The target is a four helix bundle protein from Myxococcia, possibly one domain of a larger chain.

Target sequence: MADTPRFGIRFKGQPANEDHPGPGAIRGEVAAPAARHDRVPIYHSALELAGQAHAVIELAETERFFLRDQLDRKSSLIPQLIAQGLATADMSGRRALFRQARHALTDCATIFDMMLERSSARRDVLDRARSLALALLDQLVPLTTEPPKMW

Starting minibinder sequence: DSELKKRLKRLQKRTERILINNDEEEVKKNTAEALEKLDELEEAVDEDDELPEEEKKKYRAWIDWLRRQLYGLAPMIIEDD

Computed backbone of the complex, before any changes:
């Protein structure tokens, strides 16, 4: 049987035994549907960016430690914040988490820009990382805004 | 409130319920219905000859905002059967 739960994921969304209620995950996770972030395209885009940022960090051994450390921290934070936002039922809190992800993402894109200005030797890897960051930003920005004011 | 504004508010509430729904089958079904109704609302906005273009832009901005909420986040299995 497929009995391998993942990272706070409640697989299949049903109690396994019907008479054995899930642990407190259902009771305490009104805002955390276990499978939702695994299937949402923006979350996978964030994972792809984090992987590409790691490749950049491995290739950028001559860059200043601070920039590499910032990139590592920011790129790792983005999928976590997106997953948390996806799990948050309060719409204002949800947007706040996505705004934090957007800020981290903008920082990553800025770091890629700085590296591109300083080096042409790894341009294809940096360009790919930058393209992934900009594509994710396009997906994320609308989720960070309040509804348009109309009334 | 105009009828178009009332339709938009109902779709906003429907969208919010979808975004927090944990039931995979309900999310899939309700997202498809909400997107269809958003398309219908946009068509009604576009065809309204008495609505000023400035107001039409506001409705379209709202409709697009709701689509992005649904498309990017809610349908965990939209493309999957």
């Amino acid at each position: 049987m497929a009995d391998t739960p993942r990272f706070g994921i409640r697989f299949k969304g049903q109690p396994a035994n019907e008479d054995h209620p899930g642990p407190g995950a259902i009771r305490g996770e009104v805002a955390a549907p276990a499978a939702r972030h695994d299937r949402v395209p923006i979350y996978h885009s964030a994972l792809e960016l984090a992987g590409q940022a790691h490749a950049v960090i491995e290739l950028a051994e001559t860059e200043r430690f601070f920039l590499r450390d910032q990139l590592d921290r920011k790129s790792s934070l983005i999928p976590q914040l997106i997953a948390q936002g996806l799990a948050t039922a309060d719409m204002s809190g949800r947007r706040a988490l996505f705004r934090q992800a957007r800020h981290a993402l903008t920082d990553c894109a800025t770091i890629f820009d700085m590296m591109l200005e300083r080096s042409s030797a790894r341009r294809d890897v940096l360009d790919r990382a930058r393209s992934l960051a900009l594509a994710l930003l396009d997906q994320l920005v609308p989720l960070t805004t309040e509804p348009p004011k109309m009334w | 409130d105009s009828e178009l504004k009332k339709r938009l508010k109902r779709l906003q509430k429907r969208t919010e319920r979808i975004l927090i729904n944990n039931d995979e089958e309900e999310v899939k079904k309700n997202t498809a219905e909400a997107l269809e109704k958003l398309d219908e609302l946009e068509e009604a906005v576009d065809e309204d000859d008495e609505l000023p273009e400035e107001e039409k832009k506001k409705y379209r901005a709202w409709i697009d905002w709701l689509r992005r909420q649904l498309y990017g986040l809610a349908p965990m299995i939209i493309e999957d059967d």

All structures and binding effects described here were computed, and none were measured.

## Mutant 1: K5M and Y59L

Binder residues K5 (helix 1) and Y59 (helix 3) both rested against the target's W151. Replacing them together was predicted to leave binding about the same. M5 reached both M150 and W151 of the target, but L59 had no lasting contact and binder L8 lost W151, so gains and losses may have cancelled.

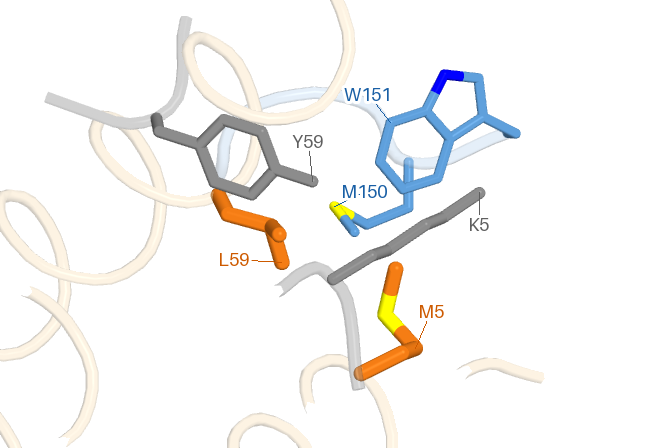
K5M and Y59L near target M150 and W151, with old side chains gray, new ones orange and target residues blue. Only one of the repeated predictions is pictured each time, with dashes for its possible hydrogen bonds; only those that persist from model to model count as bonds in the text.

## Mutant 2: W62Y

In helix 3, binder W62 lay against target P147, P148 and M150 and hydrogen bonded to the P148 backbone. Predicted binding hardly changed with tyrosine there. Y62 lost the hydrogen bond but kept all three packing partners, suggesting that an aromatic face on these prolines mattered more than the bond.

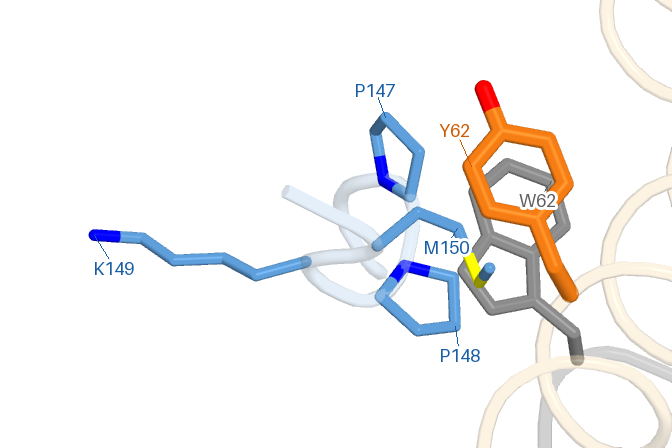
W62Y beside target P147, P148 and M150.

## Mutant 3: L8P and M76Y

Binder L8, in helix 1, touched target W151, while M76, in the loop after helix 3, touched target R39. The pair of replacements had little predicted effect. P8 met M150 instead, and Y76 covered R39 and V40. Binder L73 gained target R94, but W62 lost its hold on P147 and P148, perhaps offsetting the additions.

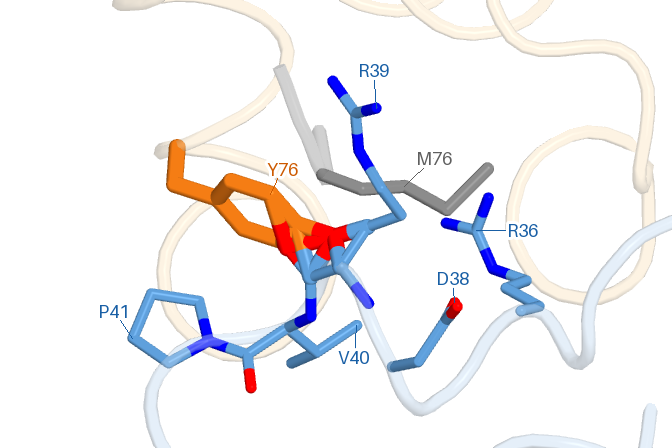
M76Y near target R39, V40 and P41.

## Mutant 4: Y59F and M76Q

Binder Y59 sat against target W151, and M76 against target R39. This mutant was also predicted to bind much like the starting design, which remained the best design so far. F59 still met W151, while Q76 made no persistent contact. Neither the tyrosine hydroxyl nor the methionine's contact appeared essential.

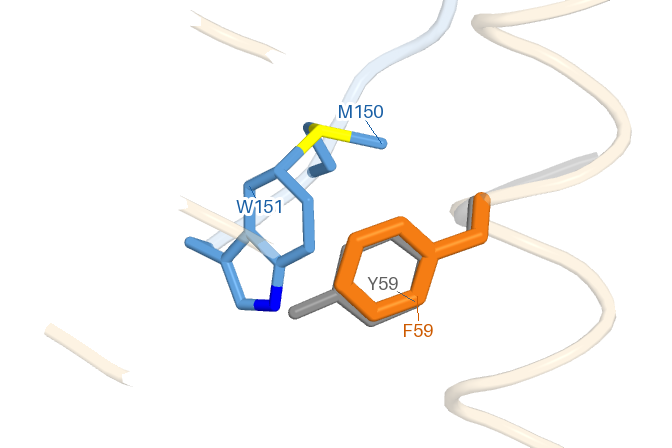
Y59F next to target M150 and W151.

## Mutant 5: K5M, N22Y, T31S and G72A

Binder K5 touched target W151, and G72 in helix 3 only grazed target V40, P41 and I42. N22, in the loop after helix 1, and T31, in helix 2, had no regular partners. Together, the four replacements were predicted to strengthen binding, and all were carried forward.

The binder shifted on the target. Y22 settled on target V40, A72 on P142 and L143, and M5 on M150 and W151, while S31 stayed out of contact. The added ring and methyl group plausibly buried more nonpolar surface, and alanine also suits a helix better than glycine, but no single replacement could be credited.

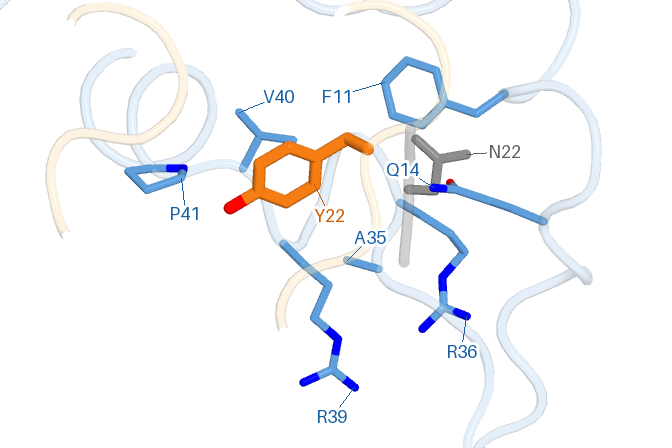
N22Y among target R36, R39, V40 and P41.

## Mutant 6: E24P

Early in helix 2, binder E24 had formed a salt bridge with target R39 in the starting design, but now only brushed it. Proline made no clear difference to predicted binding and was not kept. In a shifted pose, P24 lay against R39 while binder L73 lost target V40, possibly an even trade.

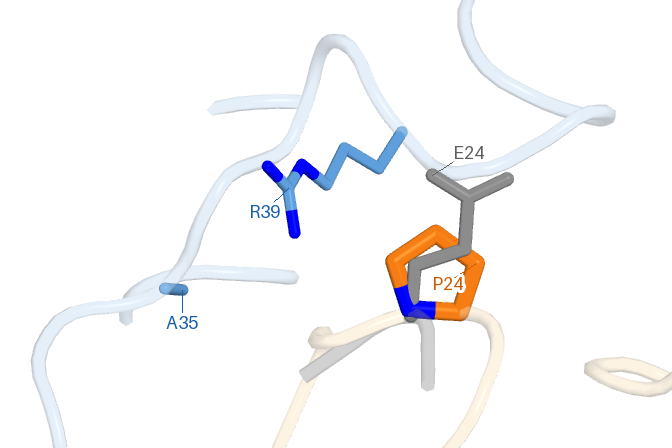
E24P near target A35 and R39.

## Mutant 7: E16D and I20L

In helix 1, binder E16 leaned on target M91, and I20 on target A89. Compared with the best design so far, this combination was predicted to weaken binding. D16 and L20 kept those same partners, although binder L73 lost target V40. The contacts did not reveal which replacement was responsible.

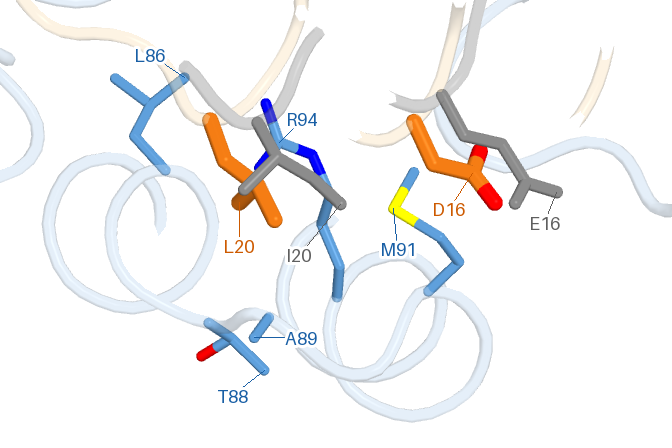
E16D and I20L near target A89, M91 and R94.

## Mutant 8: L73F

Binder L73, at the end of helix 3, packed against target V40. Phenylalanine was predicted to strengthen binding, giving a new best design so far. The pose moved, and F73 made only glancing contact with target L86, R94 and L143. A larger ring may have suited this mostly nonpolar patch, though such light contacts explained little by themselves.

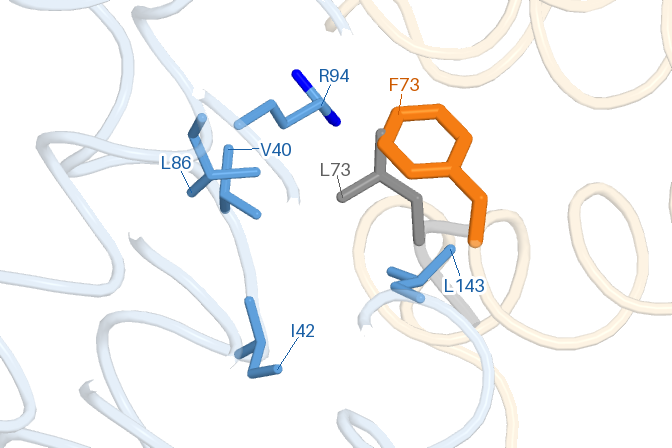
L73F among target V40, L86, R94 and L143.

## Mutant 9: Q69L

From helix 3, binder Q69 hydrogen bonded to the backbone of target P142. Leucine was predicted to weaken binding sharply. L69 touched target L143 instead, and the binder repositioned, with K58 and Y59 meeting target M150, F73 meeting V40, and Y59 leaving W151. Leucine cannot donate a side-chain hydrogen bond to a backbone carbonyl, so the likely cause was a lost polar anchor that extra packing could not make up for.

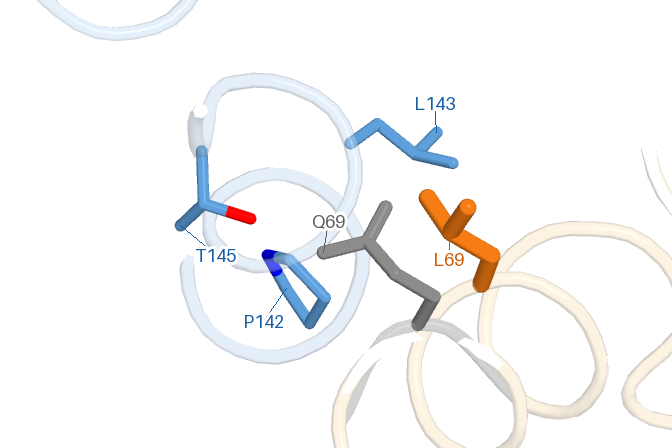
Q69L beside target P142, L143 and T145.

## Mutant 10: F73I

Binder F73 lightly touched target L86, R94 and L143. With isoleucine there, binding was predicted to weaken. I73 contacted target V40, as leucine had. In the altered pose, binder E55 gained target W151 and R68 gained P142, but W62 lost W151. Both aliphatic residues had now fared worse than phenylalanine, pointing to a preference for a larger, flat side chain.

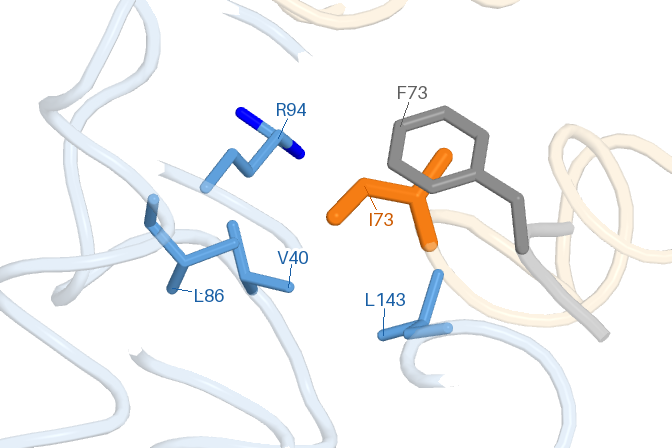
F73I among target V40, L86, R94 and L143.

## Mutant 11: I20R, K58R, A61S and P75L

Binder I20 skimmed target T88, A89, M91 and R94. In helix 3, K58 lay on target W151 and A61 grazed P148, while P75, in the following loop, grazed target Q139. The set was predicted to weaken binding and was dropped.

The pose shifted, with R20 on A89, R58 still on W151, S61 barely reaching P148 and L75 out of contact. Binder L19 also gained M91. A positive charge near target R94 might have been unfavorable, but the four replacements could not be separated.

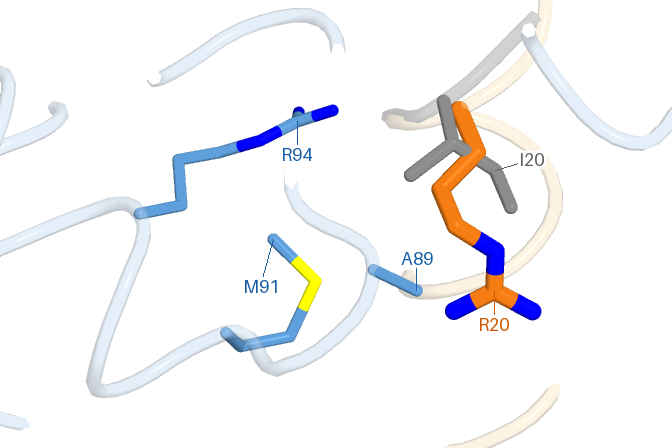
I20R near target A89, M91 and R94.

## Mutant 12: E24P and I77L

By now binder E24 had no consistent partner, and I77, in the last loop, rested on target V40. These replacements were predicted to strengthen binding, and both joined the best design so far.

P24 packed against target R39, while L77 left the interface. As the pose adjusted, binder K9 gained target M150, I20 gained M91, and Y22 gained R39 but lost a hydrogen bond to the L86 backbone. Proline often fits a helix's first turn, yet E24P alone had been neutral in an earlier background. The gain may therefore have depended on I77L or on the F73 now present.

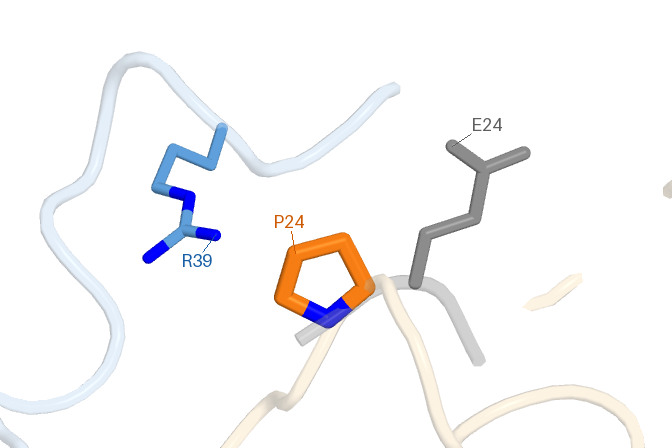
E24P beside target R39.

## Mutant 13: E16W

Binder E16 was still in contact with target M91. Tryptophan was predicted to weaken binding by a wide margin. W16 touched both M91 and R94, but binder I20 lost M91 and K9 lost target M150. The bulky ring may have crowded out its neighbor, and it also removed a negative charge near target R94.

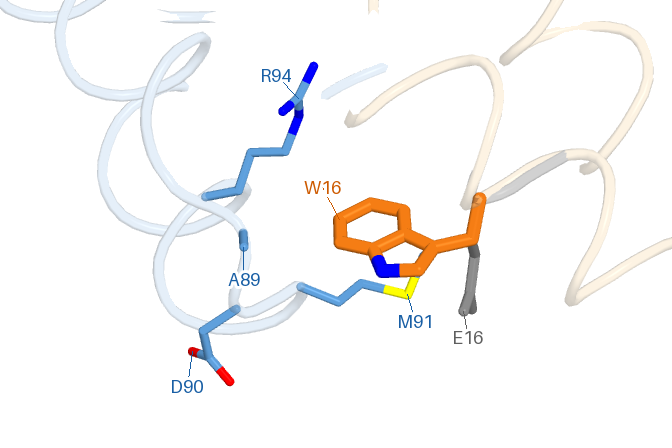
W16, from the E16W replacement, near target A89, M91 and R94.

## Mutant 14: I20L

Binder I20 sat against target A89 and M91. On its own, leucine was predicted to strengthen binding, and it was kept.

L20 had the same partners, but nearby Y22 traded target R39 and P41 for R36 and H37 and regained its hydrogen bond to the L86 backbone. Binder K9 lost target M150. Leucine's different branching may have let the adjoining loop seat better. Since I20L had been part of a setback in mutant 7, its benefit apparently depended on the surrounding sequence.

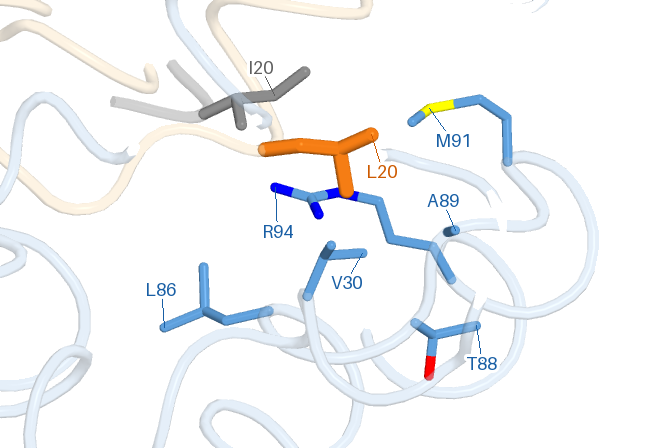
I20L near target L86, A89, M91 and R94.

## Mutant 15: E16D and E47N

Binder E16 touched target M91, whereas E47 in helix 2 had no stable contact. Predicted binding stayed about level, and neither replacement was adopted. D16 kept M91 and N47 remained off the interface. Binder K9 regained target M150, while E55 lost a hydrogen bond to W151 and A61 lost P148. A shorter acid seemed tolerable here, unlike tryptophan.

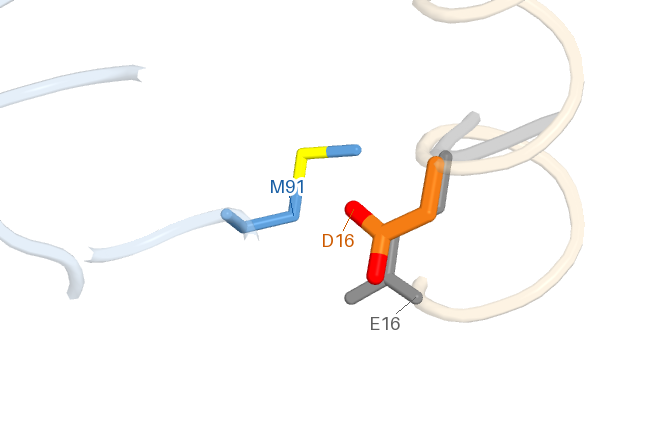
E16D beside target M91.

## Mutant 16: M76P

In the last loop, binder M76 only just reached target P41. Proline was predicted to weaken binding. P76 packed on P41, but binder P75 lost that contact. Tyrosine and glutamine had been tolerated at position 76 in earlier combinations, so the cost may have come from consecutive prolines restricting the backbone.

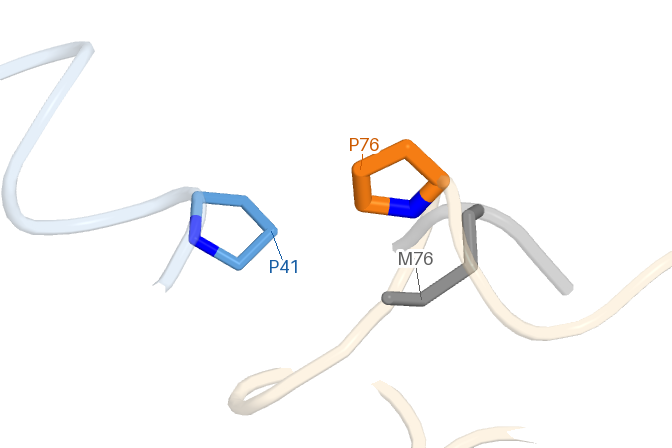
M76P next to target P41.

## The final design and what the target favors

Mutant 14 was the best overall, predicted to bind far more strongly than the starting design, with a confidently modelled interface. It carried K5M, I20L, N22Y, E24P, T31S, G72A, L73F and I77L.

Final sequence: DSELMKRLKRLQKRTERILLNYDPEEVKKNSAEALEKLDELEEAVDEDDELPEEEKKKYRAWIDWLRRQLYAFAPMLIEDD

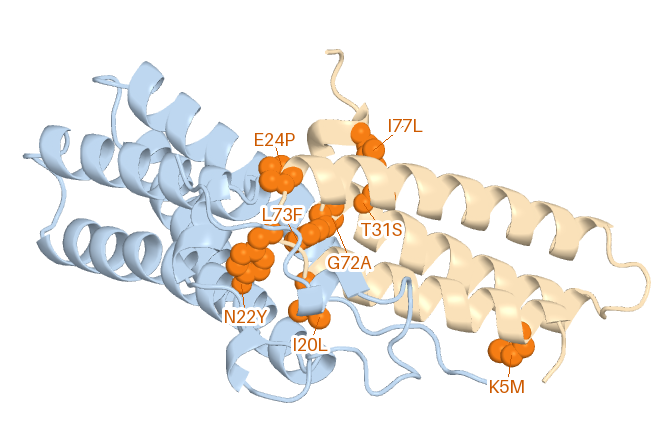
The final complex, with the target pale blue, the binder pale orange and side chains differing from the start as orange spheres.

The predictions favored aromatic and nonpolar cover for the target's C-terminal tail. Binder W62 and W65 lay over target P147 and P148, with W65 also hydrogen bonding to T145 and the E146 backbone. M5, L8, E55, K58 and Y59 surrounded target W151. This region tolerated several replacements, including tyrosine at 62.

Further along helix 3, the predictions favored glutamine at 69 to bond with the target's P142 backbone, and phenylalanine at 73 against target V40 and L86. At the end of helix 1, they favored leucine at 20 on target A89 and M91, with an acidic residue at 16. Three other features arrived only in combinations: Y22, bonding to the target's L86 and A87 backbone, P24 on target R39, and A72 on target P142 and L143.

The replacements to avoid, by these predictions, were above all leucine at 69 and tryptophan at 16, followed by isoleucine at 73 and proline at 76. Each made a new packing contact, yet each was predicted to weaken binding.